Engineer: How does a nanobody grip a patch where nonpolar side chains lie among acidic ones, and burying an unpaired charge is costly? The target is a DUF6916 domain-containing protein from an Acidobacteriota bacterium.

Target sequence: MLDQLTIETFEPLVGTTFWLHTQDETGRRKIQLRLERAAKVMESEAAHLPRNPFSLYFLGPGSIYLEQKIYHLTQEDAFPEGLDIFLVPISKEANGYQYEAVFV

Starting nanobody, numbered sequentially along the chain: QVQLQESGGGLVQAGGSLRLSCAASGSTSGFYIMGWYRQAPGKEREFVAAIFLGGATRYADSVKGRFTISRDNAKNTVYLQMNSLKPEDTAVYYCAVLLRENPFGMYWGQGTQVTVSS

Predicted complex (target, then binder):
């Protein structure tokens, strides 16, 4: 389950493509997200938690804004069946929208 | 029950080479990821290298060009060839795997010490 994931599972995947699976008026869509970074949260905030929390940062296209919600993401090498990940838009960059997934 | 056994660590002079091995057992469907991580005293564990089921590899920038990861799927064994070793490579090296049948958490070996003397 998602509560068993740790930052080490994602570290080898930094720089790889994740596919976000969604649906619009024309049917099913795949939106390309690049995993840009995995980062640990400060240890002082993690002392009472069952795992060390971490965040994943994804970059998506600037042509598509993804609202805060749970999305189904696949990754070809490690998660071909996918994970349901809560994404939060956190900024608009020159080359797209950035999103954060927090794992606590 | 997944079991990982690392071997091949030891003491080596700077510029030398070592080959680490990790034999994995207990998976019913194999491993999406087989990888190596390391932890030096007083530092956080860090990623070193990984090989995916399809053969693609990833390396930390600090080891690119010096370390090579490979796997033998018939033996469920992953190897780390470490060349041009530096004192800053000194650490406990851990094998870790992500199971295909339960891809939510990694399983970890007990670690093997690598010490690079100047």
């Amino acid at each position: 389950m998602l509560d068993q994931l740790t930052i080490e599972t994602f570290e080898p995947l930094v720089g790889t493509t994740f596919w976000l699976h969604t649906q619009d008026e024309t049917g099913r869509r795949k939106i390309q997200l690049r995993l840009e970074r995995a980062a640990k949260v400060m240890e002082s905030e993690a002392a009472h938690l069952p795992r060390n929390p971490f965040s994943l940062y994804f970059l998506g296209p600037g042509s598509i804004y993804l609202e805060q919600k749970i999305y189904h993401l696949t990754q070809e090498d490690a998660f071909p069946e996918g994970l349901d990940i809560f994404l939060v838009p956190i900024s608009k960059e020159a080359n797209g929208y950035q999103y954060e997934a927090v794992f606590v | 029950q997944v079991q990982l056994q690392e071997s091949g660590g030891g003491l080596v002079q700077a510029g030398g080479s070592l080959r680490l091995s990790c034999a994995a057992s207990g998976s019913t469907s194999g491993f999406y990821i087989m990888g190596w991580y390391r932890q030096a005293p007083g530092k956080e564990r860090e990623f070193v290298a990984a090989i995916f089921l399809g053969g693609a590899t990833r390396y930390a920038d600090s080891v690119k060009g010096r370390f090579t990861i490979s796997r033998d799927n018939a033996k469920n064994t992953v190897y780390l060839q470490m060349n041009s070793l530096k004192p800053e490579d000194t650490a406990v090296y851990y094998c870790a795997v992500l199971l295909r049948e339960n891809p939510f958490g990694m399983y970890w070996g007990q670690g093997t010490q690598v010490t690079v003397s100047s």

Analyst: Every structure here is a model, and every effect on binding is a prediction from scoring those models, with nothing measured. Initially, binder F47, A50 and F52 gather around target P12, while binder Y32 and I33 meet target A78. In CDR3, L98 rests against target T9 and F79, and F104 against M1 and L83. Framework Y37 and W108 contact target E8.

Engineer: What does F52L do in the binder's CDR2?

Analyst: Predicted binding is essentially unchanged, so the starting design remains the incumbent, our best so far. Leucine keeps target L13 and D77 but gives up P12, which binder R58 picks up. An aromatic ring seems dispensable here.

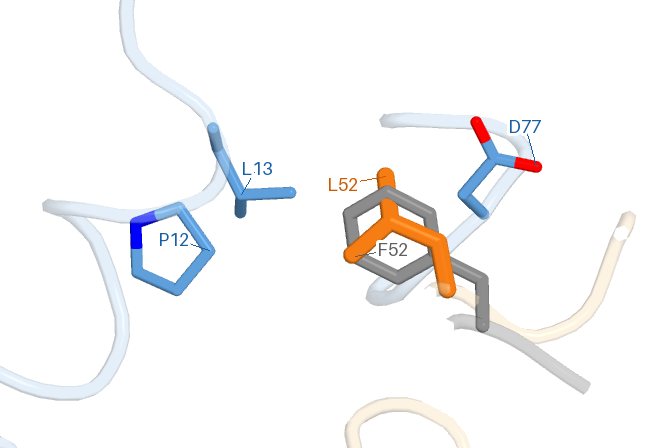
F52L beside target P12, L13 and D77, with the old side chain gray, the new one orange and target residues blue. The close-ups each come from a single predicted structure, whose polar contacts are dashed; the text counts only contacts that most of the models share.

Engineer: And a positive charge there, F52R?

Analyst: That is expected to hurt. Arginine forms a salt bridge with target D77 and a hydrogen bond to the P12 backbone, but loses phenylalanine's packing, including against L13. The polar bonds probably fail to repay that loss and the cost of shedding water.

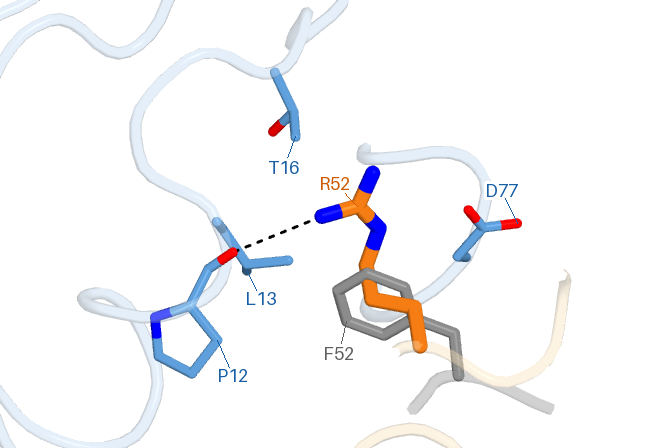
F52R with target P12, L13, T16 and D77.

Engineer: What about L98Y in CDR3?

Analyst: It brings a large predicted loss. Tyrosine retains leucine's contacts with target T9 and F79 and adds A78, so the contacts alone don't explain it. The ring may be too bulky for this spot.

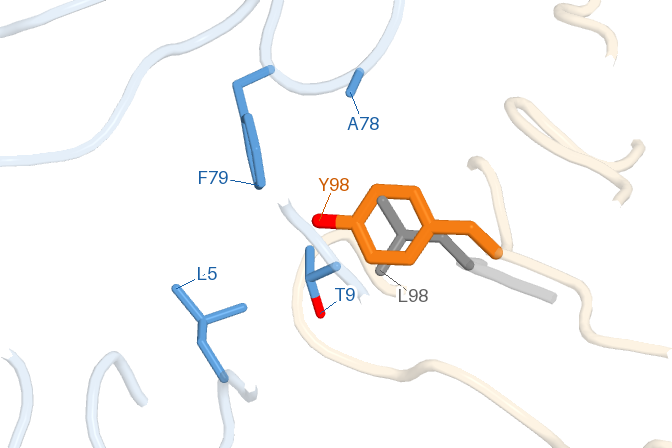
L98Y with target L5, T9, A78 and F79.

Engineer: How does the mutant I33T/L98P/F104I/G105L fare?

Analyst: The calculation strongly disfavors it, and the binder has no reliable placement. It alters the side chains that met target A78, T9, F79, M1 and L83 all at once, so no single mutation can be blamed.

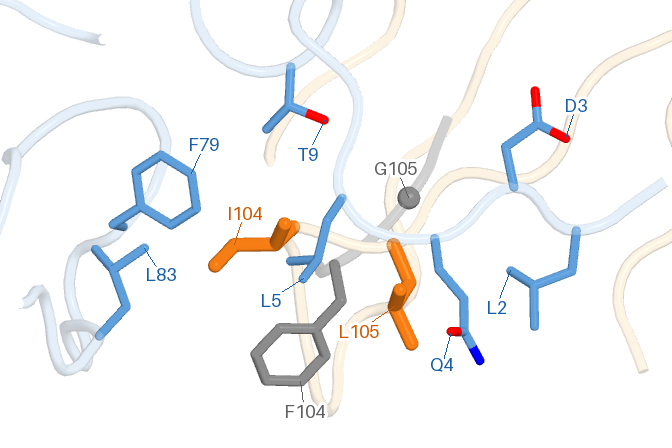
F104I and G105L with target L2, Q4, L5, F79 and L83.

Engineer: Two tyrosines in CDR3, N102Y/F104Y?

Analyst: Predicted binding is reduced. Binder 102 loses its faint contact with target Q4. Y104 only grazes the target, without phenylalanine's packing on M1 and L83 or its backbone hydrogen bond to L5. A hydroxyl may suit that nonpolar patch poorly, though the two mutations aren't separated.

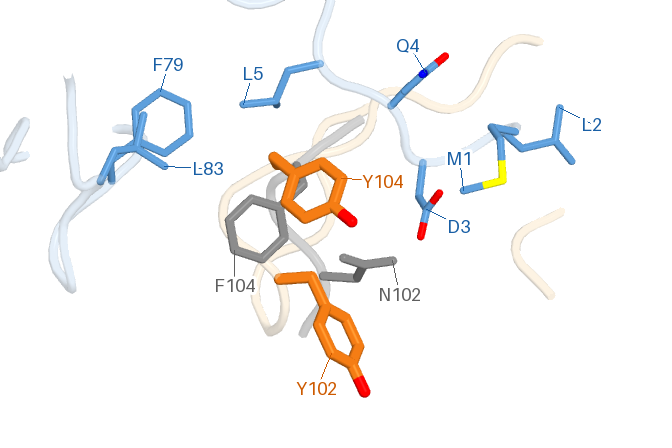
F104Y and N102Y with target M1, Q4, L5, F79 and L83.

Engineer: What happens with F104M/M106N?

Analyst: The pair is predicted to destabilize the complex. M104 keeps only target M1, and N106 just brushes E8 and T9, where methionine sat snugly. Thinner packing at both positions is a plausible cause.

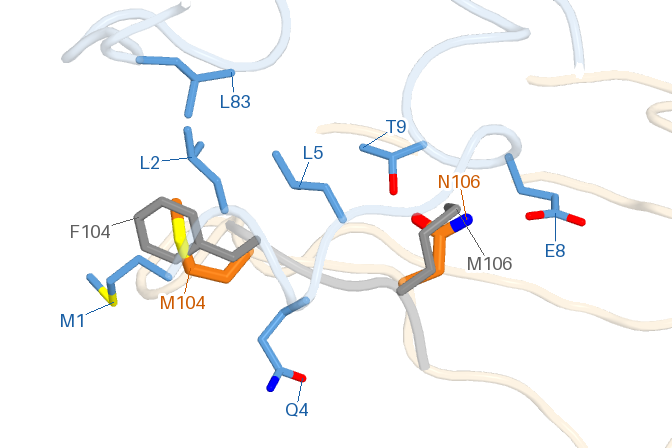
F104M and M106N with target M1, L5, E8, T9 and L83.

Engineer: And L98P/G105D?

Analyst: It is expected to hurt badly, and the model cannot settle on a pose. Proline replaces the leucine against target T9 and F79 and constrains the backbone, while aspartate adds charge near target Q4. Either could be responsible.

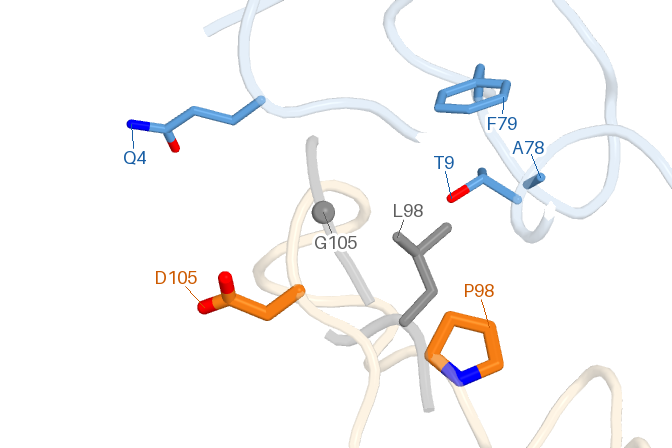
L98P and G105D with target Q4, T9, A78 and F79.

Engineer: Where does R58V/M106H come out?

Analyst: At a steep predicted loss, with the binding geometry uncertain. In the incumbent, R58 skims target P12 and T16, and M106 lies against E8 and T9. Both long, flexible side chains go, and their effects can't be untangled.

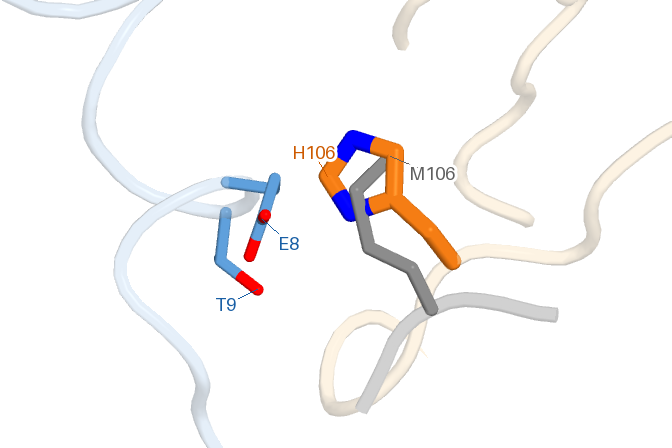
M106H with target E8 and T9.

Engineer: What about F52Y/R58I/P103A/G105N, spanning CDR2 and CDR3?

Analyst: Predicted binding is sharply reduced, and no trustworthy pose emerges. Of the original residues, only F52 packs firmly, on target P12, L13 and D77. Changing the lightly touching ones might alter loop shape, but that is conjecture.

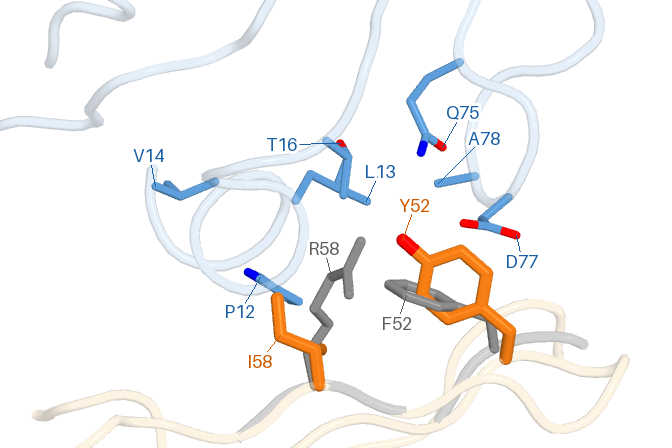
F52Y and R58I, laid onto the earlier design's pose, with target P12, L13, V14, T16 and D77.

Engineer: Does F52H alone change anything?

Analyst: It is disfavored by the calculation. Histidine hydrogen-bonds to the target's P12 backbone but gives up phenylalanine's packing. Contacts shift elsewhere too, with binder F104 leaving target L83 and Y32 leaving P80. Taken with arginine and leucine, this suggests that position 52 prefers a nonpolar side chain.

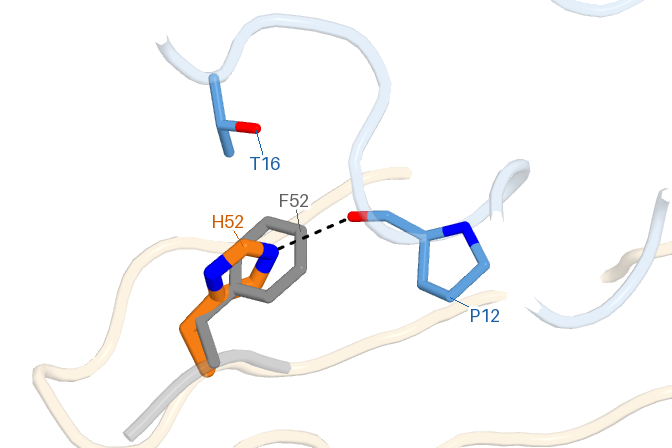
F52H, with the old binder laid onto the new pose, near target P12 and T16.

Engineer: And R58W by itself?

Analyst: It is predicted to destabilize the complex greatly, leaving no dependable pose. Arginine had only light contact with target P12 and T16, so lost packing explains little. The valine and isoleucine mutants also fared poorly, hinting that this position prefers polar groups, although they carried other mutations.

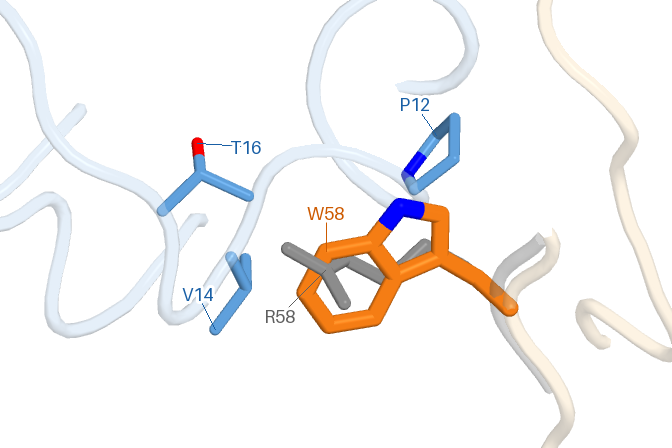
R58W with target P12, V14 and T16.

Engineer: How about I33L/A50P/P103R/F104M?

Analyst: That is a predicted loss. R103, replacing a proline in light contact, gains a salt bridge to target E81 and a hydrogen bond to the G82 backbone. P50 still meets target P12, and M104 keeps the L5 backbone bond. But M104 trades target M1 and L83 for L2, and L33 loses A78. The new polar bonds apparently don't compensate.

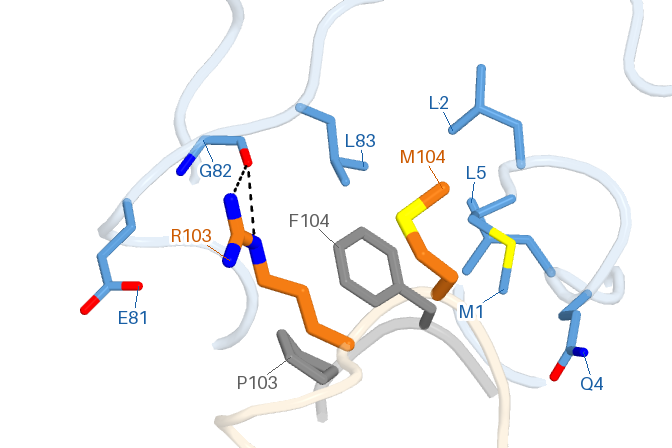
F104M and P103R with target M1, L2, L5, E81, G82 and L83.

Engineer: What does Y32I/N102D do?

Analyst: It is expected to hurt. In CDR1, I32 keeps target A78 but loses P80, and neighboring binder I33 slips off A78. D102 has no lasting contact, though its charge might be unwelcome near an acidic target.

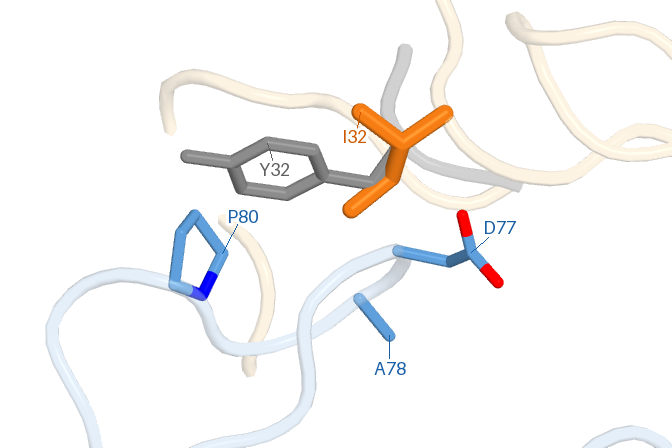
Y32I with target D77, A78 and P80.

Engineer: And G105H in CDR3?

Analyst: It is favored by the calculation and becomes the incumbent. Histidine, like glycine, only grazes target Q4, so its contacts don't explain the gain. Nor would just any side chain necessarily do: leucine, aspartate and asparagine here all appeared in strongly disfavored combinations.

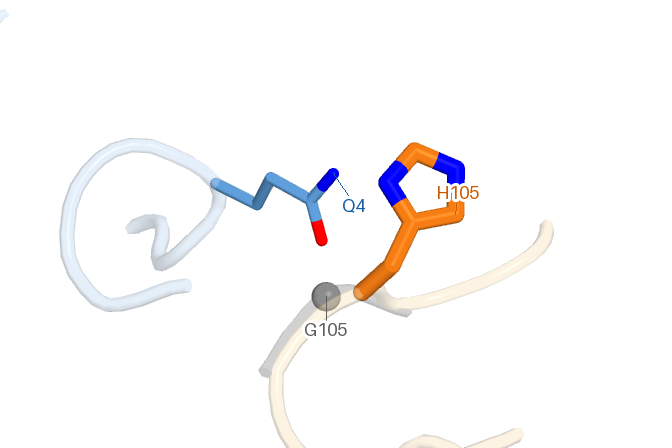
G105H with target Q4.

Engineer: On that background, what about I33Y/F104T?

Analyst: The predicted loss is large, and the pose is unresolved. In the incumbent, I33 contacts target P12 and A78, and F104 nestles among M1, L2, L5 and L83. Small, polar threonine probably covers that cluster poorly, but tyrosine could also crowd its site.

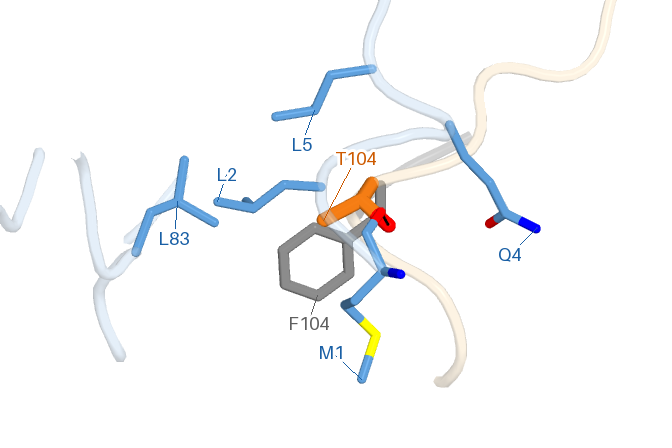
F104T with target M1, L2, Q4, L5 and L83.

Engineer: How does Y32I/R58N compare?

Analyst: Predicted binding is improved, and both mutations join G105H in the incumbent. Where R58 hydrogen-bonded to the target's V14 backbone, N58 bonds to the backbones of both P12 and V14, a job suited to a short amide. I32 exchanges target P80 for D77 and keeps A78, while binder F104 gains target F79. Since Y32I earlier belonged to a disfavored pair, crediting asparagine is tempting, but neither mutation is isolated.

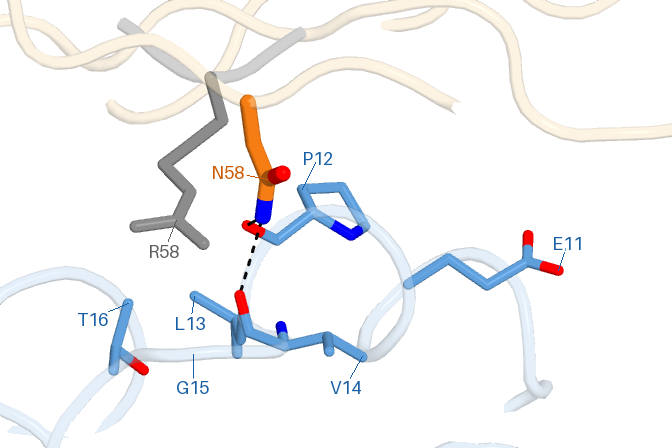
R58N with target E11, P12, L13, V14 and T16.

Engineer: What does F52L do in this setting?

Analyst: The calculation is again about neutral, so the incumbent keeps phenylalanine. Leucine holds target L13 but drops P12 and D77. Binder I33 gains L13, which may compensate, and N58 shifts a backbone bond from target P12 to E11.

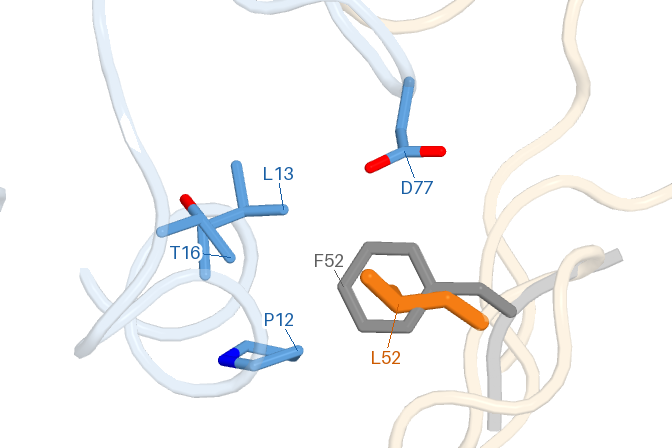
F52L with target P12, L13, T16 and D77.

Engineer: And I32R/F52L/L53S/A56S?

Analyst: This is a predicted gain, and all four are carried forward. R32 hydrogen-bonds to the target's D77 backbone, keeps A78 and reaches P80. S53 also bonds to D77, where leucine had no stable contact, as does the backbone of binder G54. L52 lies against target L13 and D77, while S56, like alanine before it, stays uninvolved. With F52L neutral alone, the bonds around D77 are a plausible source of the gain, but no single mutation can claim it.

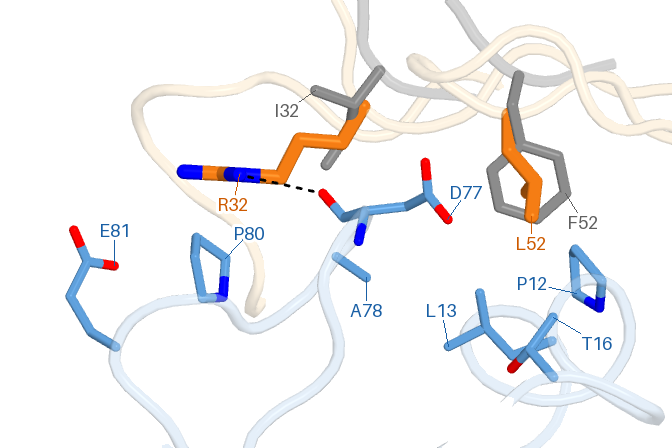
F52L and I32R with target P12, L13, D77, A78 and P80.

Engineer: Which design comes out best overall?

Analyst: That one, carrying Y32R/F52L/L53S/A56S/R58N/G105H relative to the start. Its predicted binding is far better, and its modelled interface is confident.

Final nanobody: QVQLQESGGGLVQAGGSLRLSCAASGSTSGFRIMGWYRQAPGKEREFVAAILSGGSTNYADSVKGRFTISRDNAKNTVYLQMNSLKPEDTAVYYCAVLLRENPFHMYWGQGTQVTVSS

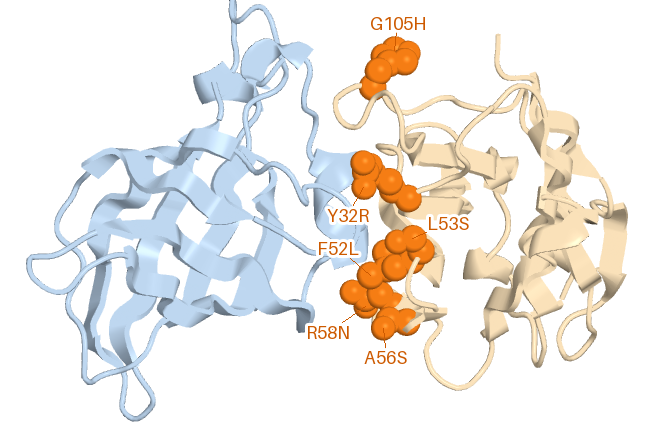
The whole final complex, with the target pale blue, the binder pale orange and side chains that differ from the start as orange spheres.

Engineer: So what does this target want from a binder?

Analyst: The predictions favor nonpolar packing bordered by hydrogen bonds. They favor keeping binder F104 against target M1, L5 and L83, L98 against T9, I33 by P12 and L13, and leucine or phenylalanine at 52 against L13. For polar contacts, the best combination has R32 and S53 at target D77 and N58 along the P12 and V14 backbone. Histidine at binder 105 is favored for unclear reasons. Framework Y37 and W108 at target E8, F47 at P12 and E44 paired with K40 also carry the modelled interface, though they are never varied.

The calculation argues against arginine or histidine at 52, tyrosine at 98 and tryptophan at 58. Every mutant replacing F104 or M106 is disfavored too, though always alongside other mutations. Above all, it does not favor giving up nonpolar packing to gain a salt bridge.